Designing a nanobody against a death-on-curing family toxin

The target is a type II toxin-antitoxin system death-on-curing family toxin from Thermoleophilia, possibly a single domain of it: MIPRWRPTVEDYLDLAAVVLDTEHGTLARLPRAALAESAVEAPFASFGGQEAYPDLVEQAAVLVEHLVQNHPLPDGNKRAGFLMAARFLEANGRPWGPQDVERDAGLIEELAAGRVSRAAVTAWITERSG

The starting nanobody, numbered sequentially along the chain, is: EVQLQASGGGLVQAGGSLRLSCAASGRLSSISRTAWFRQAPGKEREFVTAIFRNGRPWSYTDSVKGRFTISRDNAKNTVYLEMNSLKPEDTAVYYCATVEFYFDDSDNIRGYYYYWGQGTQVTVSS

Here is the predicted structure of the unmutated complex.
């Protein structure tokens, strides 16, 4: 079994730099850059050696939820958060498939507003990836 | 519609080198990325590495770090995988894939699609 790849804050800032058409270093110097580190680490939280979220899809749900809601970037948080979760899934062998644009747009908007459950995000990822 | 063609595979002895190419046709967004995957016989397909359209590499699987380098030539719309210090464990069919992500003006996702190329065989003999 291949070890689970985990994103770092540096991976996220590289992605965010692409999204915002700017440099990694510029984003790393922003005051809110620390919020990205917290969001990237959240899926891999553990207590006493036990992972809070052992399931890959749930980890992706936690990742996108925190990156979108913590608002670490001045702009593009929905876009960068989704892309980071998609990249995380891809690196662990679960690429995204074809999508229903209208349904997916609504879900990301509801996620950003804090109006969807973890279970709903997890179900969405399960249905859209693999 | 995006079409991908992977090429450059072959038979090489351990320690040798190969360069794979993934040529894309069709229109790609500025945030698209191209990834290499590989699949050994009887194994699941695994991620190798990816690169953004702007030329920024994104992650290498641990087993290839330091040995493989991804790059792209935007003028030719082609992504390359330079594979050095090849090992028998690198034997696999190598696939390239491009993912397209579409967002509206409010940063809501409008769609995403994976486009897969045909595989190219890499065989590393001991």
């Amino acid at each position: 079994m291949i070890p689970r790849w985990r994103p770092t804050v540096e991976d996220y800032l590289d992605l965010a730099a692409v999204v915002l058409d700017t440099e990694h270093g510029t984003l790393a110097r922003l005051p809110r850059a620390a919020l990205a580190e917290s969001a990237v680490e959240a899926p891999f939280a553990s207590f006493g050696g036990q992972e809070a979220y052992p399931d890959l899809v749930e980890q992706a749900a936690v990742l996108v939820e925190h990156l979108v809601q913590n608002h670490p970037l001045p702009d593009g948080n929905k876009r960068a958060g989704f892309l980071m979760a998609a990249r995380f899934l891809e690196a662990n062998g679960r690429p995204w498939g074809p999508q229903d644009v209208e349904r997916d747009a609504g879900l990301i908007e509801e996620l950003a507003a804090g109006r969807v459950s973890r279970a709903a995000v997890t179900a969405w990822i399960t249905e859209r990836s693999g | 519609e995006v079409q991908l063609q992977a090429s450059g595979g072959g038979l090489v002895q351990a320690g040798g080198s190969l360069r794979l190419s993934c040529a894309a046709s069709g229109r790609l967004s500025s945030i698209s990325r191209t990834a290499w995957f590989r699949q050994a016989p009887g194994k699941e397909r695994e991620f190798v590495t990816a690169i953004f359209r702007n030329g920024r590499p994104w992650s290498y699987t641990d087993s290839v770090k330091g040995r493989f380098t991804i790059s792209r030539d935007n003028a030719k719309n082609t992504v390359y995988l330079e594979m050095n210090s090849l090992k028998p464990e690198d034997t696999a069919v190598y696939y390239c894939a491009t993912v397209e992500f579409y967002f509206d003006d409010s940063d809501n996702i409008r769609g995403y699609y994976y486009y897969w190329g045909q595989g190219t065989q890499v065989t590393v003999s001991s």

All structures here are computed rather than measured, so every effect on binding is a prediction.

1. For this binder, F103W is predicted to help binding. In CDR3, F103 lies against target R79, F82 and L83, while tryptophan keeps only R79. Its broad ring may suit arginine's flat, charged tip. Elsewhere, binder F101 reaches target R79, D107 meets target G76, and W58 gains a hydrogen bond to target E90. This mutant becomes the reference.

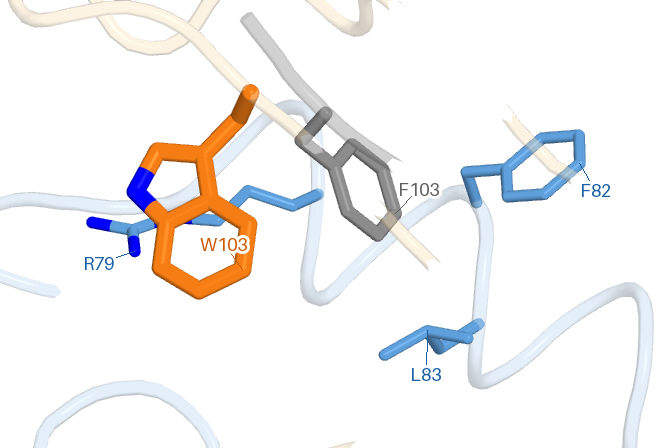
F103W beside target R79, F82 and L83, with the old side chain gray, the new one orange and target residues blue. Dashes in these pictures mark polar contacts in a single prediction; some don't hold up in repeat predictions, and the text doesn't count them.

2. Y102D with W103F is a predicted step back from the reference. CDR3 position 102 has no lasting target contact as either residue. The restored phenylalanine touches target R79 and L83, but the contacts that binder W58, F101 and D107 gained with tryptophan disappear. That fits a preference for W103, though the aspartate may also contribute.

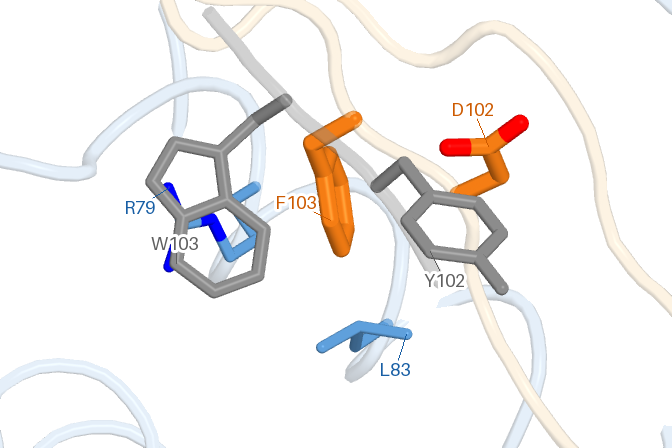
W103F and Y102D, with target R79 and L83.

3. S59A with D107E probably makes no difference to modeled binding. In CDR2, alanine trades a glancing contact with target R87 for one with A91. In CDR3, glutamate keeps the salt bridge to target R79 but loses aspartate's hydrogen bonds to the backbone of N77 and K78. The pose shifts and binder R56 pairs with target D14, so gains may offset losses. Neither substitution is kept.

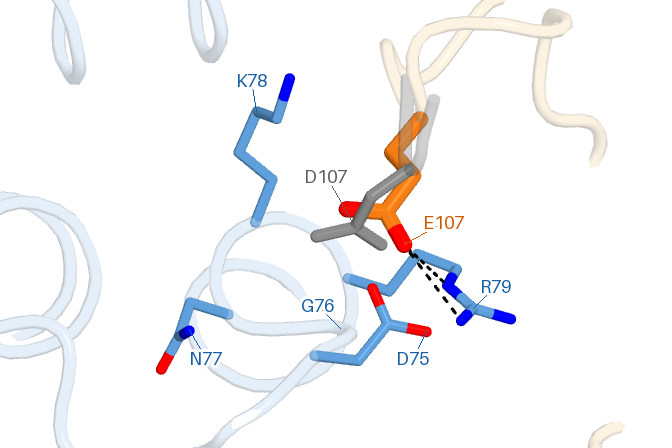
D107E among target D75, G76, N77, K78 and R79.

4. The mutant with R33Y and Y114R looks like a better binder than the reference in the predictions. In CDR1, position 33 gives up its salt bridge to target E90, but the tyrosine hydrogen-bonds to that residue and rests against R87. In CDR3, R114 takes over the salt bridge, touches target P95 and preserves a hydrogen bond to the W96 backbone. The positive charge may be better placed here, though the effects cannot be separated. Both substitutions enter the reference.

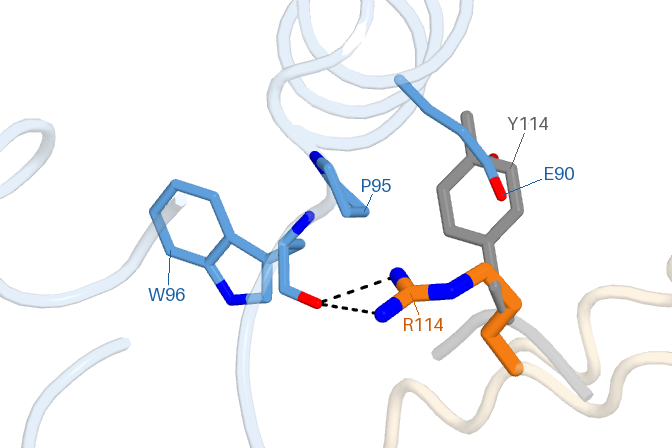
Y114R with target E90, P95 and W96, the old binder laid onto the new pose.

5. Y33K with N108R is predicted to hinder binding severely. The mutant has no reliable pose, so its contacts are unknown. Lysine removes the ring that meets target R87 and E90, and arginine replaces a compact CDR3 amide that hydrogen-bonds to target E109. Both acidic partners might seem to invite a positive charge, but charge matching alone is evidently a poor guide.

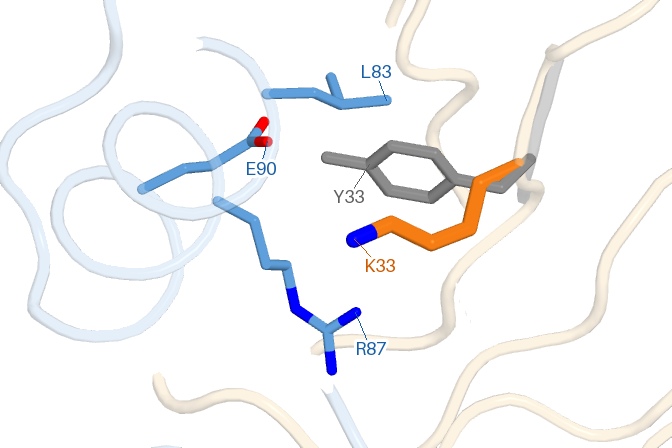
Y33K near target L83, R87 and E90, the mutant laid onto the earlier design's pose.

6. R110L marks a computed regression from the reference. This CDR3 arginine only grazes target Q99 and V101, and leucine just brushes V101. Such faint contacts do not explain the loss, although a largely exposed position may prefer a charged side chain to a greasy one.

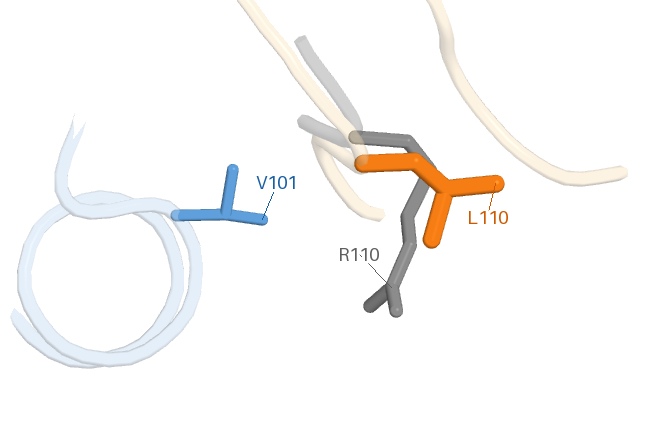
R110L beside target V101.

7. R56L with V99R probably impairs modeled binding by a large margin. No dependable pose emerges. In the reference, CDR2's R56 lies against acidic target D14, a less natural partner for leucine. CDR3's V99 only skims target E90, and a long arginine there might crowd the binder's own loops. Either could be responsible.

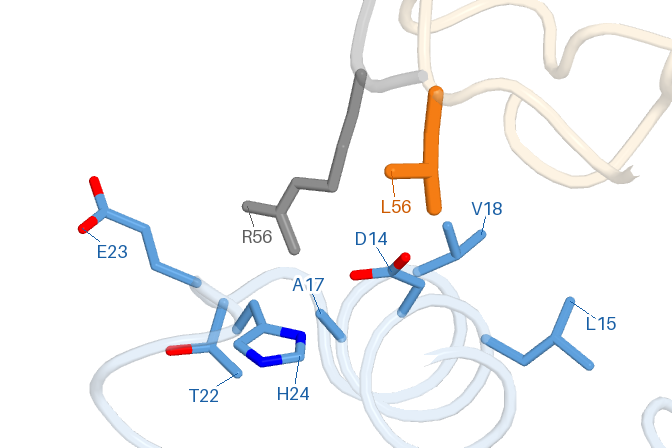
R56L with target D14, L15, A17, V18, T22, E23 and H24.

8. The P57I mutant looks like a weaker binder than the reference in the model. This CDR2 proline hardly reaches target D14, and isoleucine makes no lasting contact. Nearby, binder F52 loses target D14, and W58 loses its hydrogen bond to the backbone of target D11. Proline's rigidity may hold these neighbors in place.

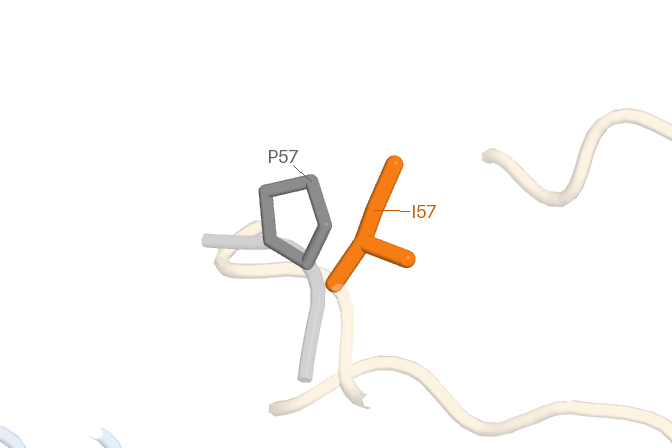
P57I, with no target residue close enough to be drawn.

9. F101Y with N108L is predicted to hinder binding badly. In CDR3, tyrosine keeps target F82 and L83 but loses R79. Leucine rests against target A105 and E109, yet cannot make asparagine's hydrogen bond to E109. Binder D107 also loses its bond to the target K78 backbone. A hydroxyl near a nonpolar patch and a missing polar anchor could both be costly.

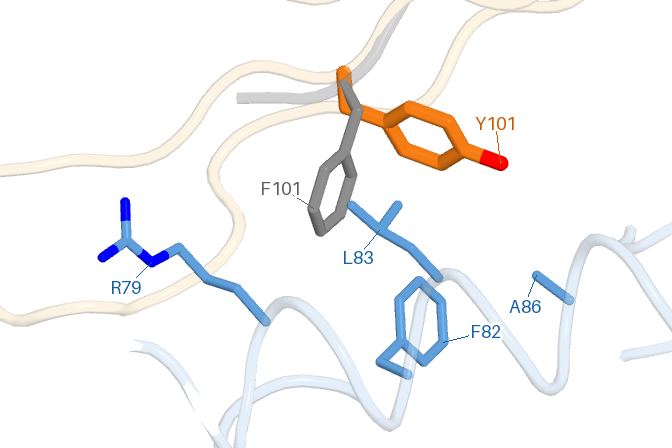
F101Y with target R79, F82, L83 and A86.

10. W58Y with Y113A brings a steep predicted drop from the reference. The mutant cannot be placed with confidence. CDR2's W58 spans target D11, L15, M84 and R87 and hydrogen-bonds to the D11 backbone, a fit the smaller tyrosine may not reproduce. Alanine also removes the CDR3 ring lying against target Q99, so the loss cannot be assigned to one site.

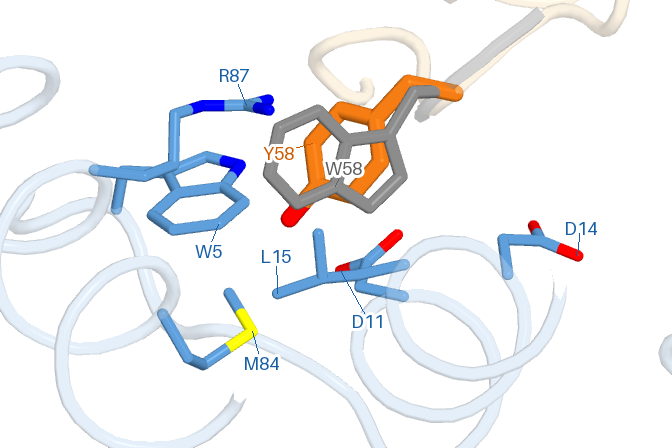
W58Y with target W5, D11, D14, L15, M84 and R87, the mutant laid onto the earlier design's pose.

11. S59Y with F101Y probably impairs computed binding. Y59 reaches target W5 and A91 but gives up serine's hydrogen bond to R87, and neighboring binder W58 loses its bond to the target D11 backbone. Of phenylalanine's partners, Y101 retains only target L83. Both mutants carrying Y101 lose its contact with target R79, which casts suspicion on the hydroxyl without isolating it.

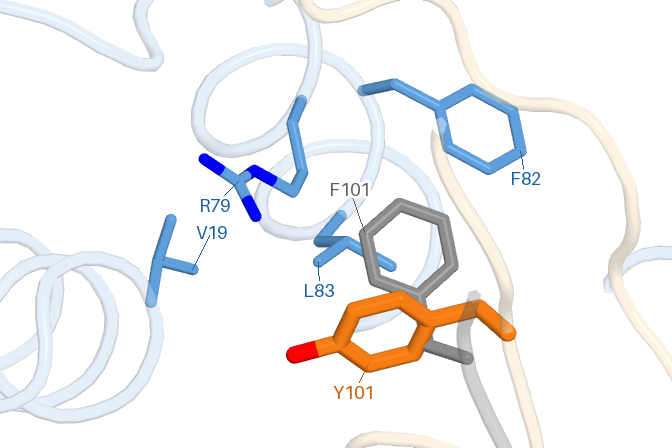
F101Y with target V19, R79, F82 and L83.

12. The mutant with P57Y and R114W is modeled as a poorer binder than the reference. Y57 finds no lasting partner, and binder F52 loses target D14, as it did with isoleucine at 57. W114 still touches target E90 and hydrogen-bonds to the W96 backbone, but a neutral ring cannot form the salt bridge. A new bond from binder Y112 to target E90 apparently does not compensate.

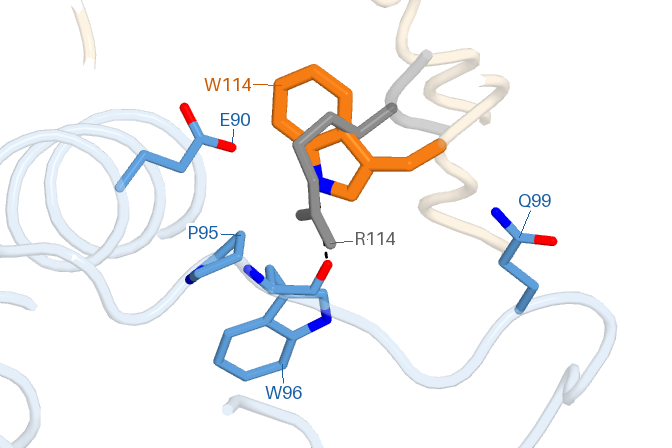
R114W with target E90, P95, W96 and Q99.

13. For this binder, Y112H is predicted to hinder binding sharply. The CDR3 tyrosine nestles among target F82, L83, A86 and W96, while its backbone hydrogen-bonds to Q99. Histidine only brushes W96 and Q99, and binder F47 and W58 lose contacts too. The smaller, more polar ring seems unable to fill this hydrophobic site.

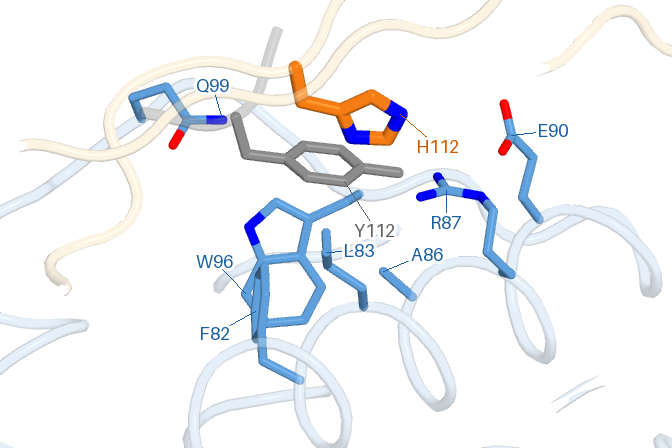
Y112H with target F82, L83, A86, R87, E90, W96 and Q99.

14. G111P is a large computed setback from the reference. No trustworthy pose remains, although this CDR3 glycine makes only glancing contact with target Q99 and V101. Glycine allows backbone angles that proline forbids, so the substitution may distort the loop right beside binder Y112.

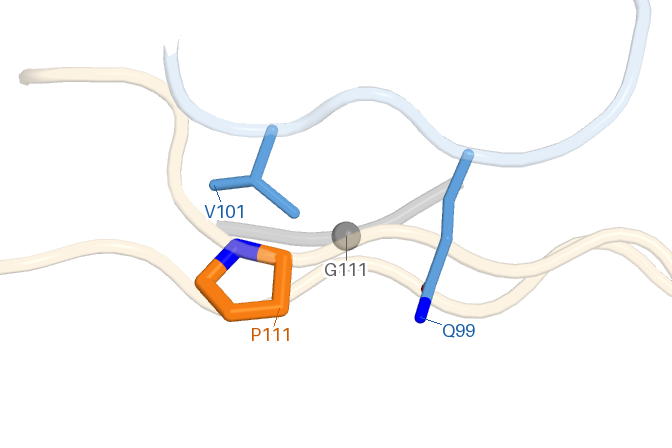
G111P near target Q99 and V101.

15. D107W with Y113Q probably does heavy damage to modeled binding. Despite sitting near the like charge of target D75, D107 forms a salt bridge with R79 and hydrogen-bonds to the backbone of N77, K78 and R79. Tryptophan merely leans on R79, and Q113 loses tyrosine's contact with target Q99. Losing the carboxylate is a plausible cause, though not an isolated one.

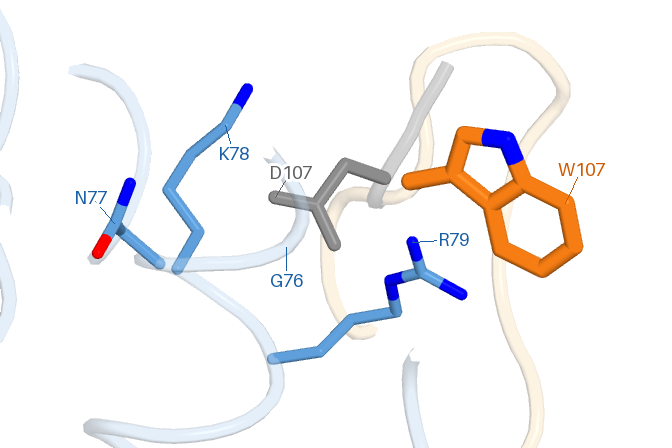
D107W with target G76, N77, K78 and R79.

16. The mutant with F101I and D107Y looks like a worse binder than the reference in the predictions. Isoleucine keeps target L83 but misses R79 and F82. Y107 touches target R79 without the salt bridge or backbone hydrogen bonds. Both aromatic replacements at 107 appear in losing mutants, whereas glutamate appears in a neutral one, suggesting that the site favors an acid.

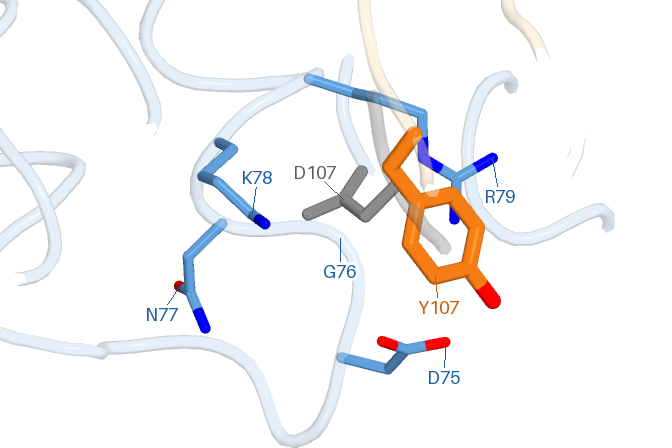
D107Y with target D75, G76, N77, K78 and R79.

17. I31F with I109P is predicted to help binding greatly. In CDR1, isoleucine touches only target V18, while phenylalanine spreads across the nonpolar L15, V18, V19 and L83. In CDR3, proline keeps target F82 and I108, adds A105 and may stiffen the loop. Binder S59 gains a hydrogen bond to target W5, and Y112 gains one to target E90 as Y33 loses its own. The substitutions share the credit, and both are kept.

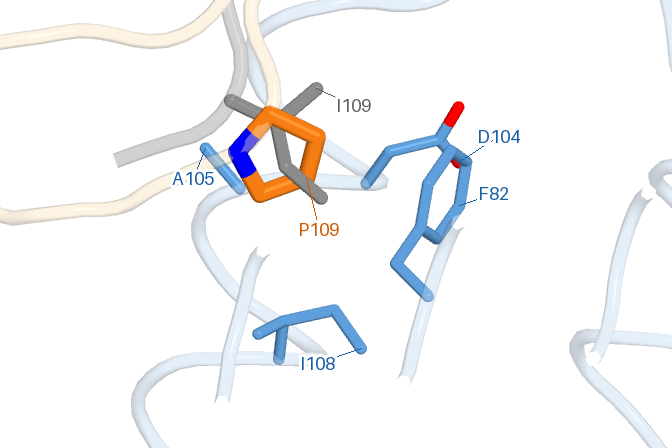
I109P with target F82, D104, A105 and I108.

This last mutant is the best overall, predicted to bind far better than the start and with a confidently modeled interface. It carries I31F, R33Y, F103W, I109P and Y114R: EVQLQASGGGLVQAGGSLRLSCAASGRLSSFSYTAWFRQAPGKEREFVTAIFRNGRPWSYTDSVKGRFTISRDNAKNTVYLEMNSLKPEDTAVYYCATVEFYWDDSDNPRGYYRYWGQGTQVTVSS

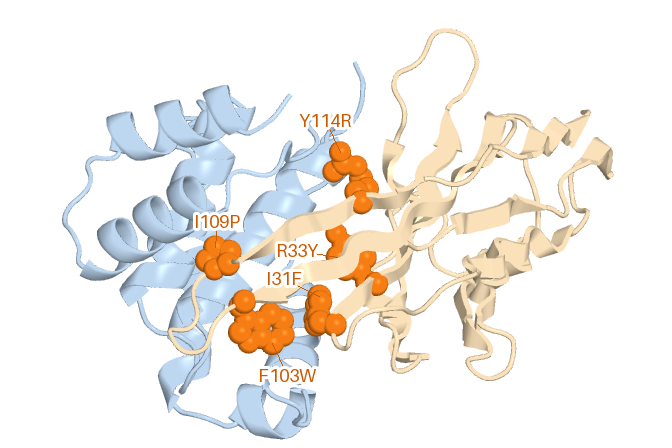
The final complex, with the target pale blue, the binder pale orange and side chains that differ from the start as orange spheres.

The predictions favor a binder that covers the target's nonpolar helical surfaces with rings. Binder F31, F52 and W58 gather around target L15, while F101, P109 and Y112 cover the patch around target F82 and L83, with P109 reaching I108. Framework F37 and F47 extend the interface to target E90, W5, R87 and A91. Single substitutions give the clearest support to tyrosine over histidine at 112 and to tryptophan over phenylalanine at 103, beside target R79.

Around these rings, the models favor well-placed polar groups: an acid at binder 107 for target R79 and the adjoining backbone, asparagine at 108 for target K78 and E109, and arginine at 114 for target E90. In the final model, binder R56 also pairs with target E23, and S59 hydrogen-bonds to target W5 and D11. These preferences rest on contacts and paired substitutions, so they are less certain.

The predictions argue against shrinking the rings at binder 58 and 112, adding a hydroxyl at 101, or trading the polar anchors for hydrophobic bulk. They also favor keeping binder P57, R110 and G111, where substitutions are costly even though these residues make little direct contact with the target.